# Substitutions in a minibinder against 7-cyano-7-deazaguanine synthase

The target is bacterial 7-cyano-7-deazaguanine synthase: MKGVCLLSGGLDSTVNLAYARREMEIVLCLTADYGQLAARREIEAAQRLARHYNIPHRVVRLPFLARLDTSALTGRRDLPSLEMDELDDHARATETARAVWVPNRNGLLINVAACYAETLGAGRIVVGFNREEAATFPDNSAAFLDAVNRALACSTHNRVQVVSYTLRLTKEDIVRLGNRLGVPWAFVWSCYRGEKEPCGHCESCRRLQRAFLQAKGEDDAHLLS

Starting binder: MRDREEINFEAGYIKFTSRSLIRRGNDEKAEILIEILRRLAEGESLKEIVSSLSKSELEDAYKAAKKIKKYFKEGSLVDELLEIIEENL

The two are predicted to dock like this:
């Protein structure tokens, strides 16, 4: 079985790539540049990860998403900063998720990947859907995954299937799984701001920090400031 | 003595939790430190990495590691990095 991986260079997609490589031959990694602040860093991380696993890598440019002017991820409004103790506040999580929402992004990326997959004879598209993001992002949910697979059974000659090996996992679970799979954590990039270094205070940075602290079993008090 | 899996986890932990690496004017220093962490994750020994770096690169890595030290507990990989770099400056 051959697969195409949607690889953003972040935690979730990287762990899914590492897992999928044990189940199938991954013939292509795809990274989307839709004008997000972190595009350069995501592409650099994804290129390094793909090289580490000896897999071809391509960038797909979708600049129209940035021109929709709706998301903090593309710099059209302020990107939220959070403290670690705010991550479980439902009202706060909903607010921050809406701020970084890119309309139907995963739906668009999956259909782009399906074009590559059919052309390459790949019966699988690997994505990084997970339980924490599904709570606030509808295009990360199990229901969305089921629906998109029903659509692809109609819209493709090869009936390509989208899979996520982290669908029911928390970020802590994903870190533990990635550790067992030997994911090179130093190559991973998750920060939304895309500067030289992770900013440490966007939601992505905070969730990653908490996941690593939980996996290590440490109190995070020294990291709250 | 840390095994390879532990070094890989700690390298990621340092990278993701280090706020001092984002300070303006430290970009080159932070990049050297991140490169050291990457080479550790690929299985190179710390001694091999440090011996391959120029004195200027070692000084930059030292400054970056020293700036993030306050975020990590005593005996962490950060302390090990500082110690070995000092021995080679």
């Amino acid at each position: 079985m051959k697969g195409v991986c949607l690889l953003s260079g972040g935690l979730d997609s990287t762990v899914n790539l590492a897992y999928a490589r044990r189940e199938m031959e991954i013939v292509l990694c795809l990274t989307a540049d839709y004008g997000q602040l972190a595009a350069r860093r995501e592409i650099e991380a994804a290129q390094r990860l793909a090289r580490h696993y000896n897999i071809p890598h391509r960038v797909v440019r979708l600049p129209f998403l940035a021109r929709l002017d709706t998301s903090a991820l593309t710099g059209r409004r302020d990107l939220p900063s959070l403290e670690m103790d705010e991550l479980d506040d439902h009202a706060r999580a909903t607010e921050t998720a809406r701020a970084v929402w890119v309309p139907n992004r995963n739906g668009l990326l999956i259909n782009v990947a399906a074009c590559y997959a059919e052309t390459l004879g790949a019966g699988r598209i690997v994505v990084g859907f997970n339980r924490e993001e599904a709570a606030t992002f509808p295009d990360n949910s199990a229901a969305f995954l089921d629906a998109v697979n029903r659509a692809l059974a109609c819209s493709t000659h090869n009936r390509v299937q989208v899979v996520s090996y982290t669908l029911r996992l928390t970020k802590e679970d994903i870190v533990r799984l990635g550790n067992r799979l030997g994911v090179p954590w130093a190559f991973v990039w998750s920060c939304y701001r895309g500067e030289k270094e992770p900013c440490g205070h966007c939601e992505s940075c905070r969730r990653l920090q908490r996941a690593f602290l939980q996996a290590k079993g440490e109190d995070d008090a020294h990291l709250l400031s | 003595m840390r095994d390879r899996e532990e070094i890989n986890f700690e390298a990621g932990y340092i990278k993701f939790t280090s706020r001092s690496l984002i300070r303006r004017g430290n970009d080159e220093k932070a990049e050297i430190l991140i490169e050291i962490l990457r080479r550790l994750a690929e299985g190179e020994s710390l001694k091999e990495i440090v011996s391959s770096l120029s004195k200027s690169e070692l000084e930059d890595a030292y400054k970056a590691a020293k700036k993030i030290k306050k975020y990590f507990k005593e005996g962490s990989l950060v302390d090990e990095l500082l110690e070995i770099i000092e021995e080679n400056l």

All structures and binding outcomes here are computed predictions, with no experiment behind them.

## Asn8Arg

What is the expected affinity change for the Asn8Arg variant?

Result: A large decrease. Asn8, in the binder's first helix, hydrogen-bonds to the backbone of target Val183 and Trp185. Arginine is probably too long to reproduce those bonds, though the variant cannot be placed reliably. The starting design remains the baseline.

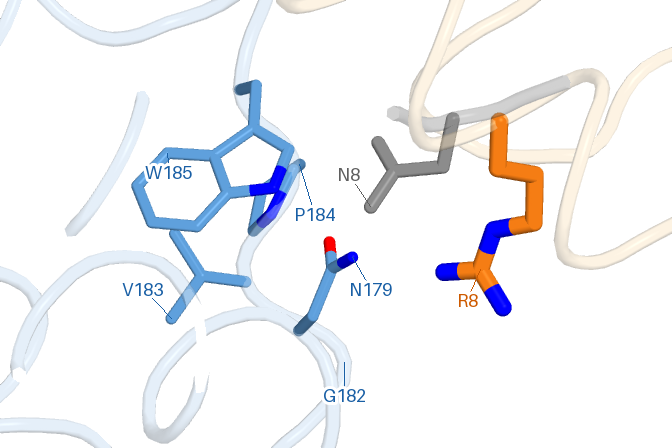
Asn8Arg overlaid on the baseline pose, with the old side chain gray, the new one orange, and target residues including Val183 and Trp185 blue. In every panel, a dashed line is a polar contact in that particular model; a bond that most other predictions lack is treated as absent in the text.

## Phe9Tyr

True or false: Phe9Tyr would cost the binder some of its predicted binding.

Result: True. Phe9, also in helix 1, rests against target Asn179, Phe212, Ala215 and Lys216. The variant's pose is uncertain, but this partly nonpolar site may have no room or partner for an added hydroxyl.

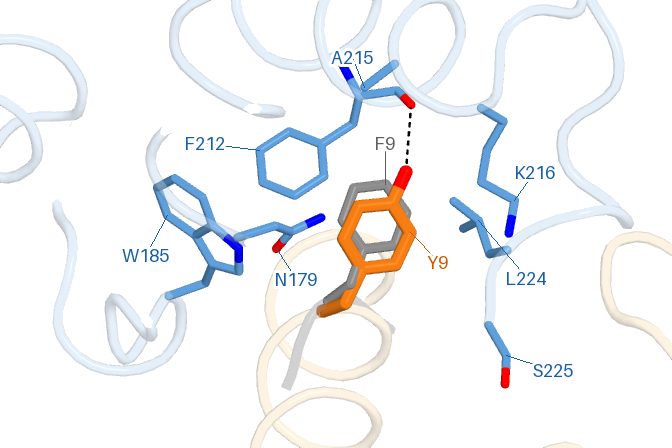
Phe9Tyr beside target Asn179, Phe212, Ala215 and Lys216.

## Ile22Met

Does Ile22Met improve complementarity with the target?

Result: No, predicted binding is about the same. Ile22 in helix 1 touches target Glu197, whereas methionine finds no lasting contact. Nonpolar packing against this charged residue seems to add little, and the baseline stands.

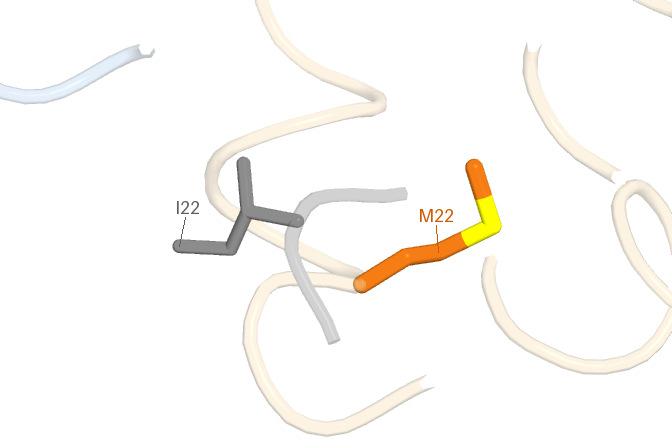
Ile22Met with the baseline overlaid on the new pose and no target residue close enough to draw.

## Phe16Met

Is this binder improved by Phe16Met?

Result: It appears not; modelled binding worsens. Phe16 extends from helix 1 into a hydrophobic patch formed by target Trp185, Val188, Leu208 and Phe212. No dependable pose emerges for methionine, whose slim, flexible chain probably fills the space less well than a ring.

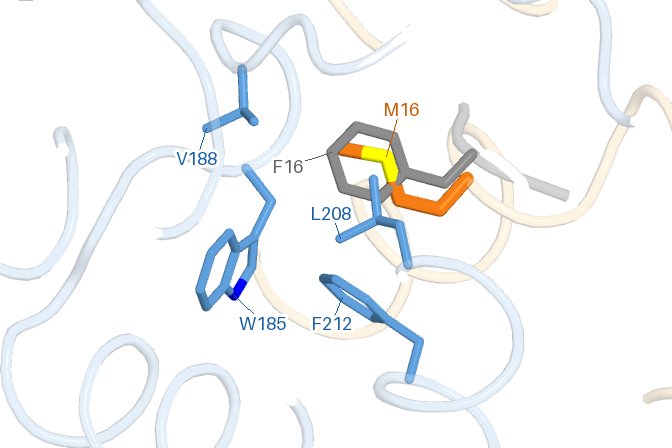
Phe16Met among target Trp185, Val188, Leu208 and Phe212.

## Asn8Phe

How is affinity expected to change with Asn8Phe?

Result: It falls sharply. Phenylalanine's side chain cannot replace the binder's hydrogen bonds to the backbone of target Val183 and Trp185. Its bulk may also interfere, although the variant's placement is too uncertain to tell.

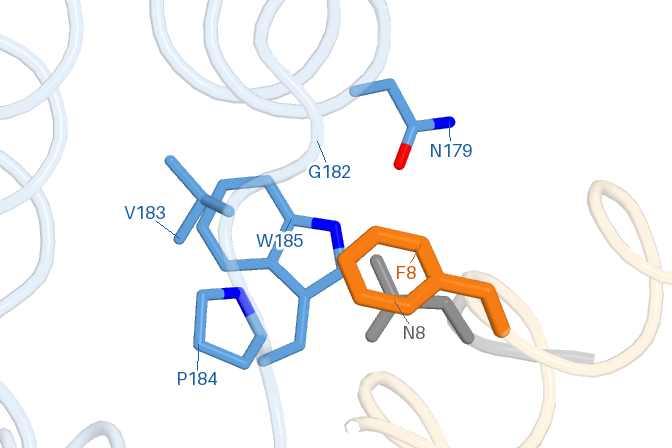
Asn8Phe overlaid on the baseline pose near target Val183, Pro184 and Trp185.

## Asn8Ala

True or false: Asn8Ala would weaken predicted binding.

Result: True, and by a wide margin. Alanine is too small to crowd the site, yet it also yields no reliable pose. Together with arginine and phenylalanine, it suggests that the target backbone needs a short hydrogen-bonding partner here.

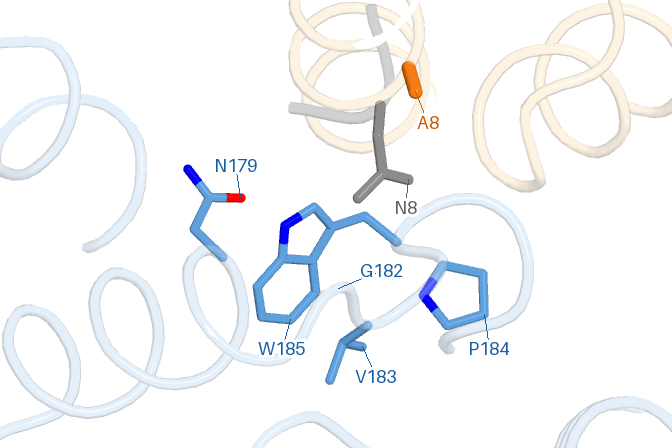
Asn8Ala overlaid on the baseline pose beside target Val183 and Trp185.

## Phe9Trp

Does Phe9Trp give a better fit at the interface?

Result: No, computed binding worsens. Tryptophan keeps an aromatic group at binder position 9, but its contacts cannot be assigned with confidence. Since tyrosine also loses ground, the space by target Phe212 and Lys216 may suit nothing larger than phenylalanine.

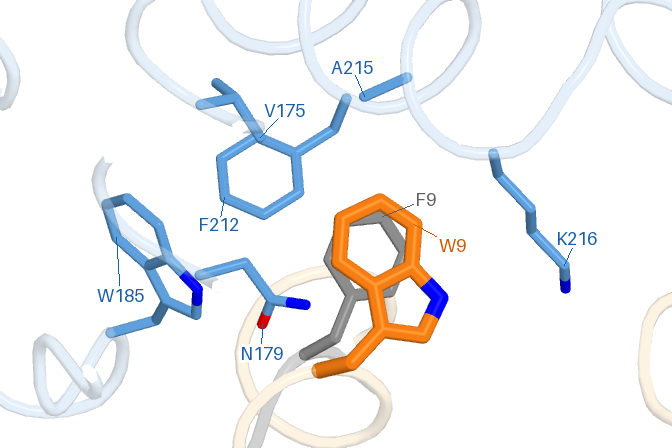
Phe9Trp near target Asn179, Trp185, Phe212 and Lys216.

## Tyr71Val

Is the binder improved by Tyr71Val?

Result: It appears not; predicted binding hardly changes. Tyr71 in helix 4 leans on target Leu223, a contact valine does not maintain. Elsewhere, binder Glu10 gains a salt bridge to target Lys216, which may offset the loss. The baseline keeps tyrosine.

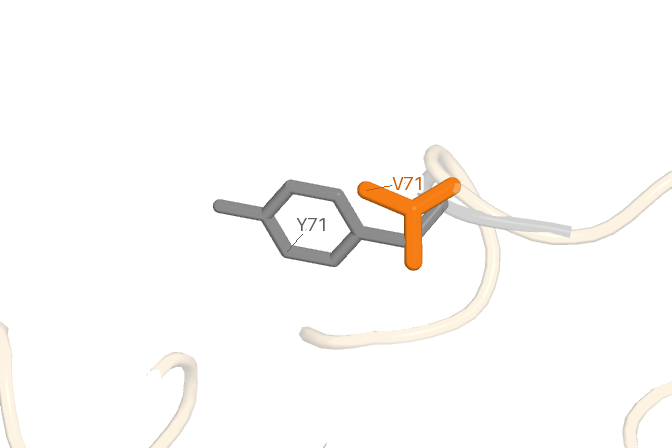
Tyr71Val with the baseline overlaid on the new pose and no target residue near enough to show.

## Glu31Asp

What affinity change is expected from Glu31Asp?

Result: None to speak of. Glu31 in helix 2 forms a salt bridge with target Lys196. The shorter aspartate touches target Glu197 instead, while binder Glu5 gains contact with target Asn179. The bridge seems dispensable, but the substitution is not retained.

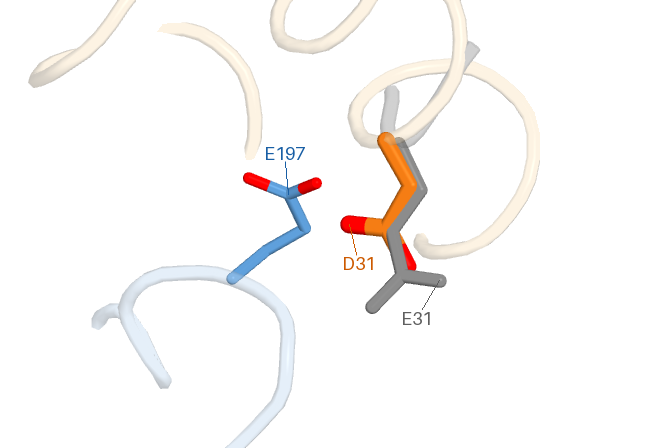
Glu31Asp near target Glu197, with the baseline overlaid on the new pose.

## Gly12Val

True or false: Gly12Val would cost the binder some binding.

Result: True, binding is predicted to drop. Gly12 in helix 1 only grazes target Trp185 and Phe212. The variant has no trustworthy pose, but a branched side chain could keep the helix from approaching these rings as closely as glycine allows.

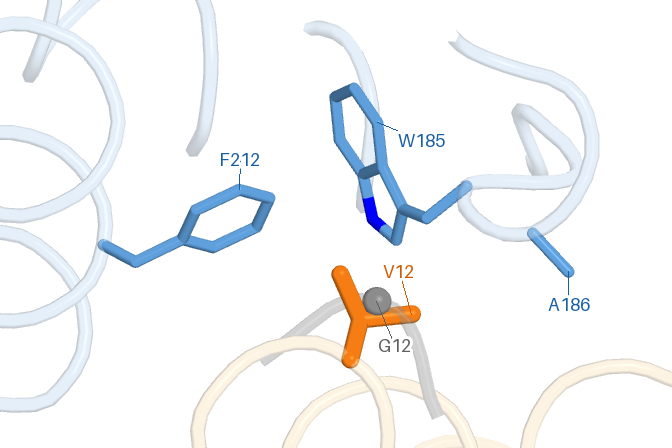
Gly12Val facing target Trp185, Ala186 and Phe212.

## Ile22Asn

Does Ile22Asn improve complementarity at the interface?

Result: Yes, predicted binding improves. Asparagine gives up isoleucine's contact with target Glu197 and makes no stable replacement. Elsewhere, target Asn179 gains hydrogen bonds with binder Asn8 and the backbone of binder Glu5 and Phe9, and binder Arg38 no longer lies near the like-charged target Arg48. Hydrogen bonds from binder Asn8 to target Trp185 and from binder Phe16 to target Gln209 are lost.

Local contacts do not explain the gain, since methionine loses the same contact without benefit. This variant becomes the baseline.

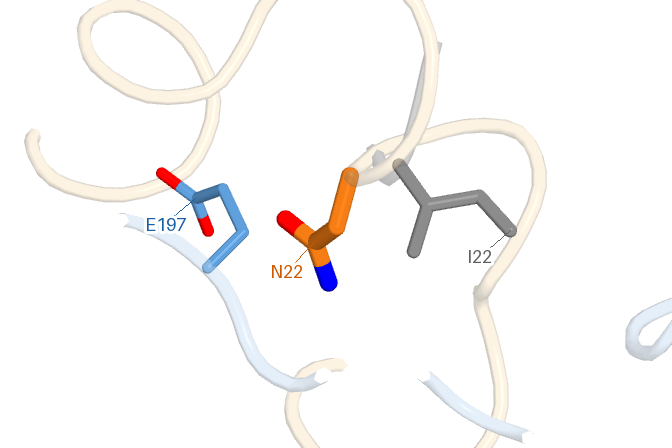
Ile22Asn near target Glu197, with the previous binder overlaid on the new pose.

## Arg38Tyr

Is this binder improved by Arg38Tyr?

Result: It appears so; modelled binding strengthens. Arg38 in helix 2 lies against target Ala186 and Phe187. Tyrosine keeps both contacts and adds target Arg48, plausibly because a neutral ring suits a surface that is both aromatic and positive.

The pose shifts, bringing binder Ala41 against target Pro184 and binder Glu42 against target Phe187. Binder Asn8 regains its bond to the target Trp185 backbone, while the hydrogen bonds to target Asn179 disappear. The baseline now carries Ile22Asn and Arg38Tyr.

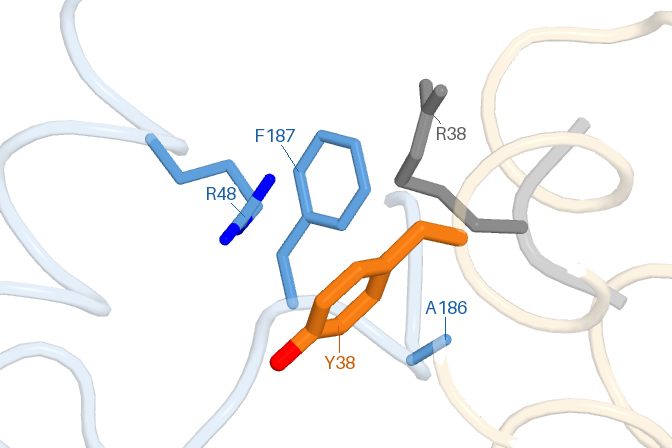
Arg38Tyr beside target Arg48, Ala186 and Phe187, with the previous binder overlaid on the new pose.

## Glu10Lys

What is the expected affinity change for Glu10Lys?

Result: A large decrease. In the baseline, Glu10 in helix 1 forms a salt bridge with target Lys216. Lysine holds no steady contact, probably because attraction becomes repulsion. The binder shifts, gaining contacts with target Asn179 and Leu213, but its Asn8, Tyr38 and Ala41 lose their links to target Trp185, Arg48 and Pro184, respectively.

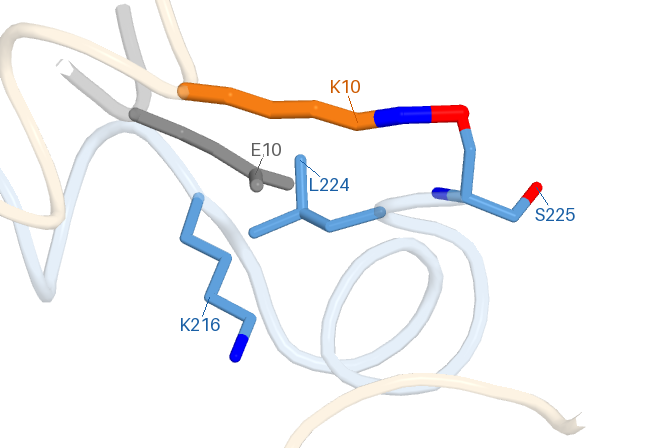
Glu10Lys near target Lys216, Leu224 and Ser225.

## Thr17Asn

True or false: Thr17Asn would reduce predicted binding.

Result: True. Thr17 in helix 1 sits against target Gln209, while asparagine hydrogen-bonds to that residue and touches target Leu224. These contacts look favorable and do not explain the loss. Threonine stays.

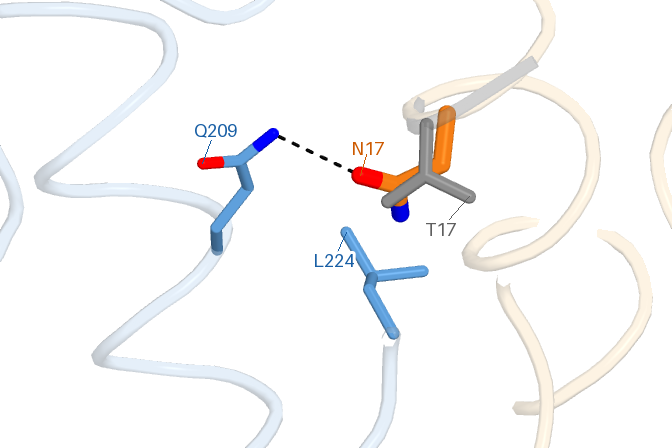
Thr17Asn beside target Gln209 and Leu224.

## Lys73Phe

Does Lys73Phe make the interface more complementary?

Result: No, computed binding worsens. Lys73, in a binder loop, forms a salt bridge with target Glu218. Phenylalanine exchanges it for nonpolar contact with target Leu223, which apparently does not compensate. The baseline keeps lysine.

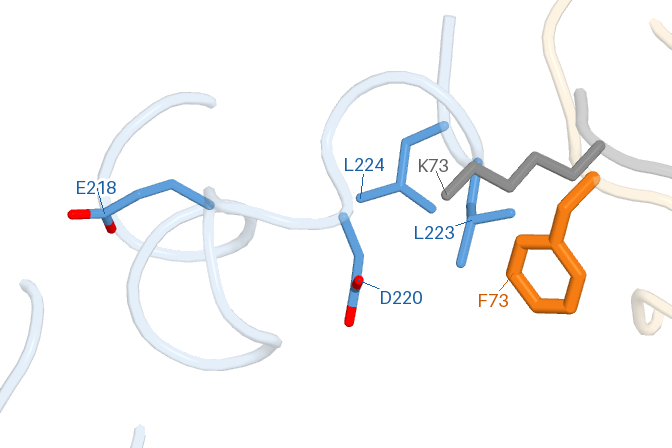
Lys73Phe near target Glu218, Asp220, Leu223 and Leu224.

## What does this target want from a binder?

The best design carries Ile22Asn and Arg38Tyr and is predicted to bind far better than the start: MRDREEINFEAGYIKFTSRSLNRRGNDEKAEILIEILYRLAEGESLKEIVSSLSKSELEDAYKAAKKIKKYFKEGSLVDELLEIIEENL

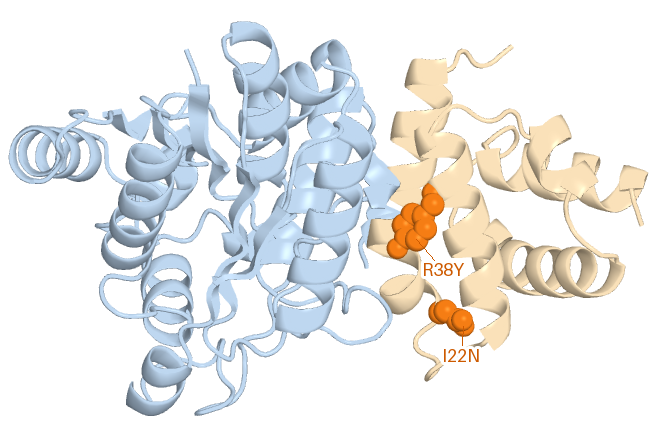
The final complex, with the target pale blue, the binder pale orange, and the substituted Asn22 and Tyr38 side chains as orange spheres.

The predictions favor an interface built on binder helix 1: a short amide at position 8 for the target's Val183 and Trp185 backbone, phenylalanines at 9 and 16 against target Trp185 and Phe212, and glycine at 12. Around this core, they favor binder Glu10 opposite target Lys216, binder Lys73 opposite target Glu218, and binder Tyr38 against target Arg48 and Phe187. Binder Thr17 and Asn22 are preferred for less clear reasons, while positions 31 and 71 tolerate the substitutions tried.

The predictions argue against replacing the binder's Asn8, enlarging Phe9 or Gly12, removing the Phe16 ring, reversing the Glu10 charge, or trading the Lys73 salt bridge for nonpolar contact.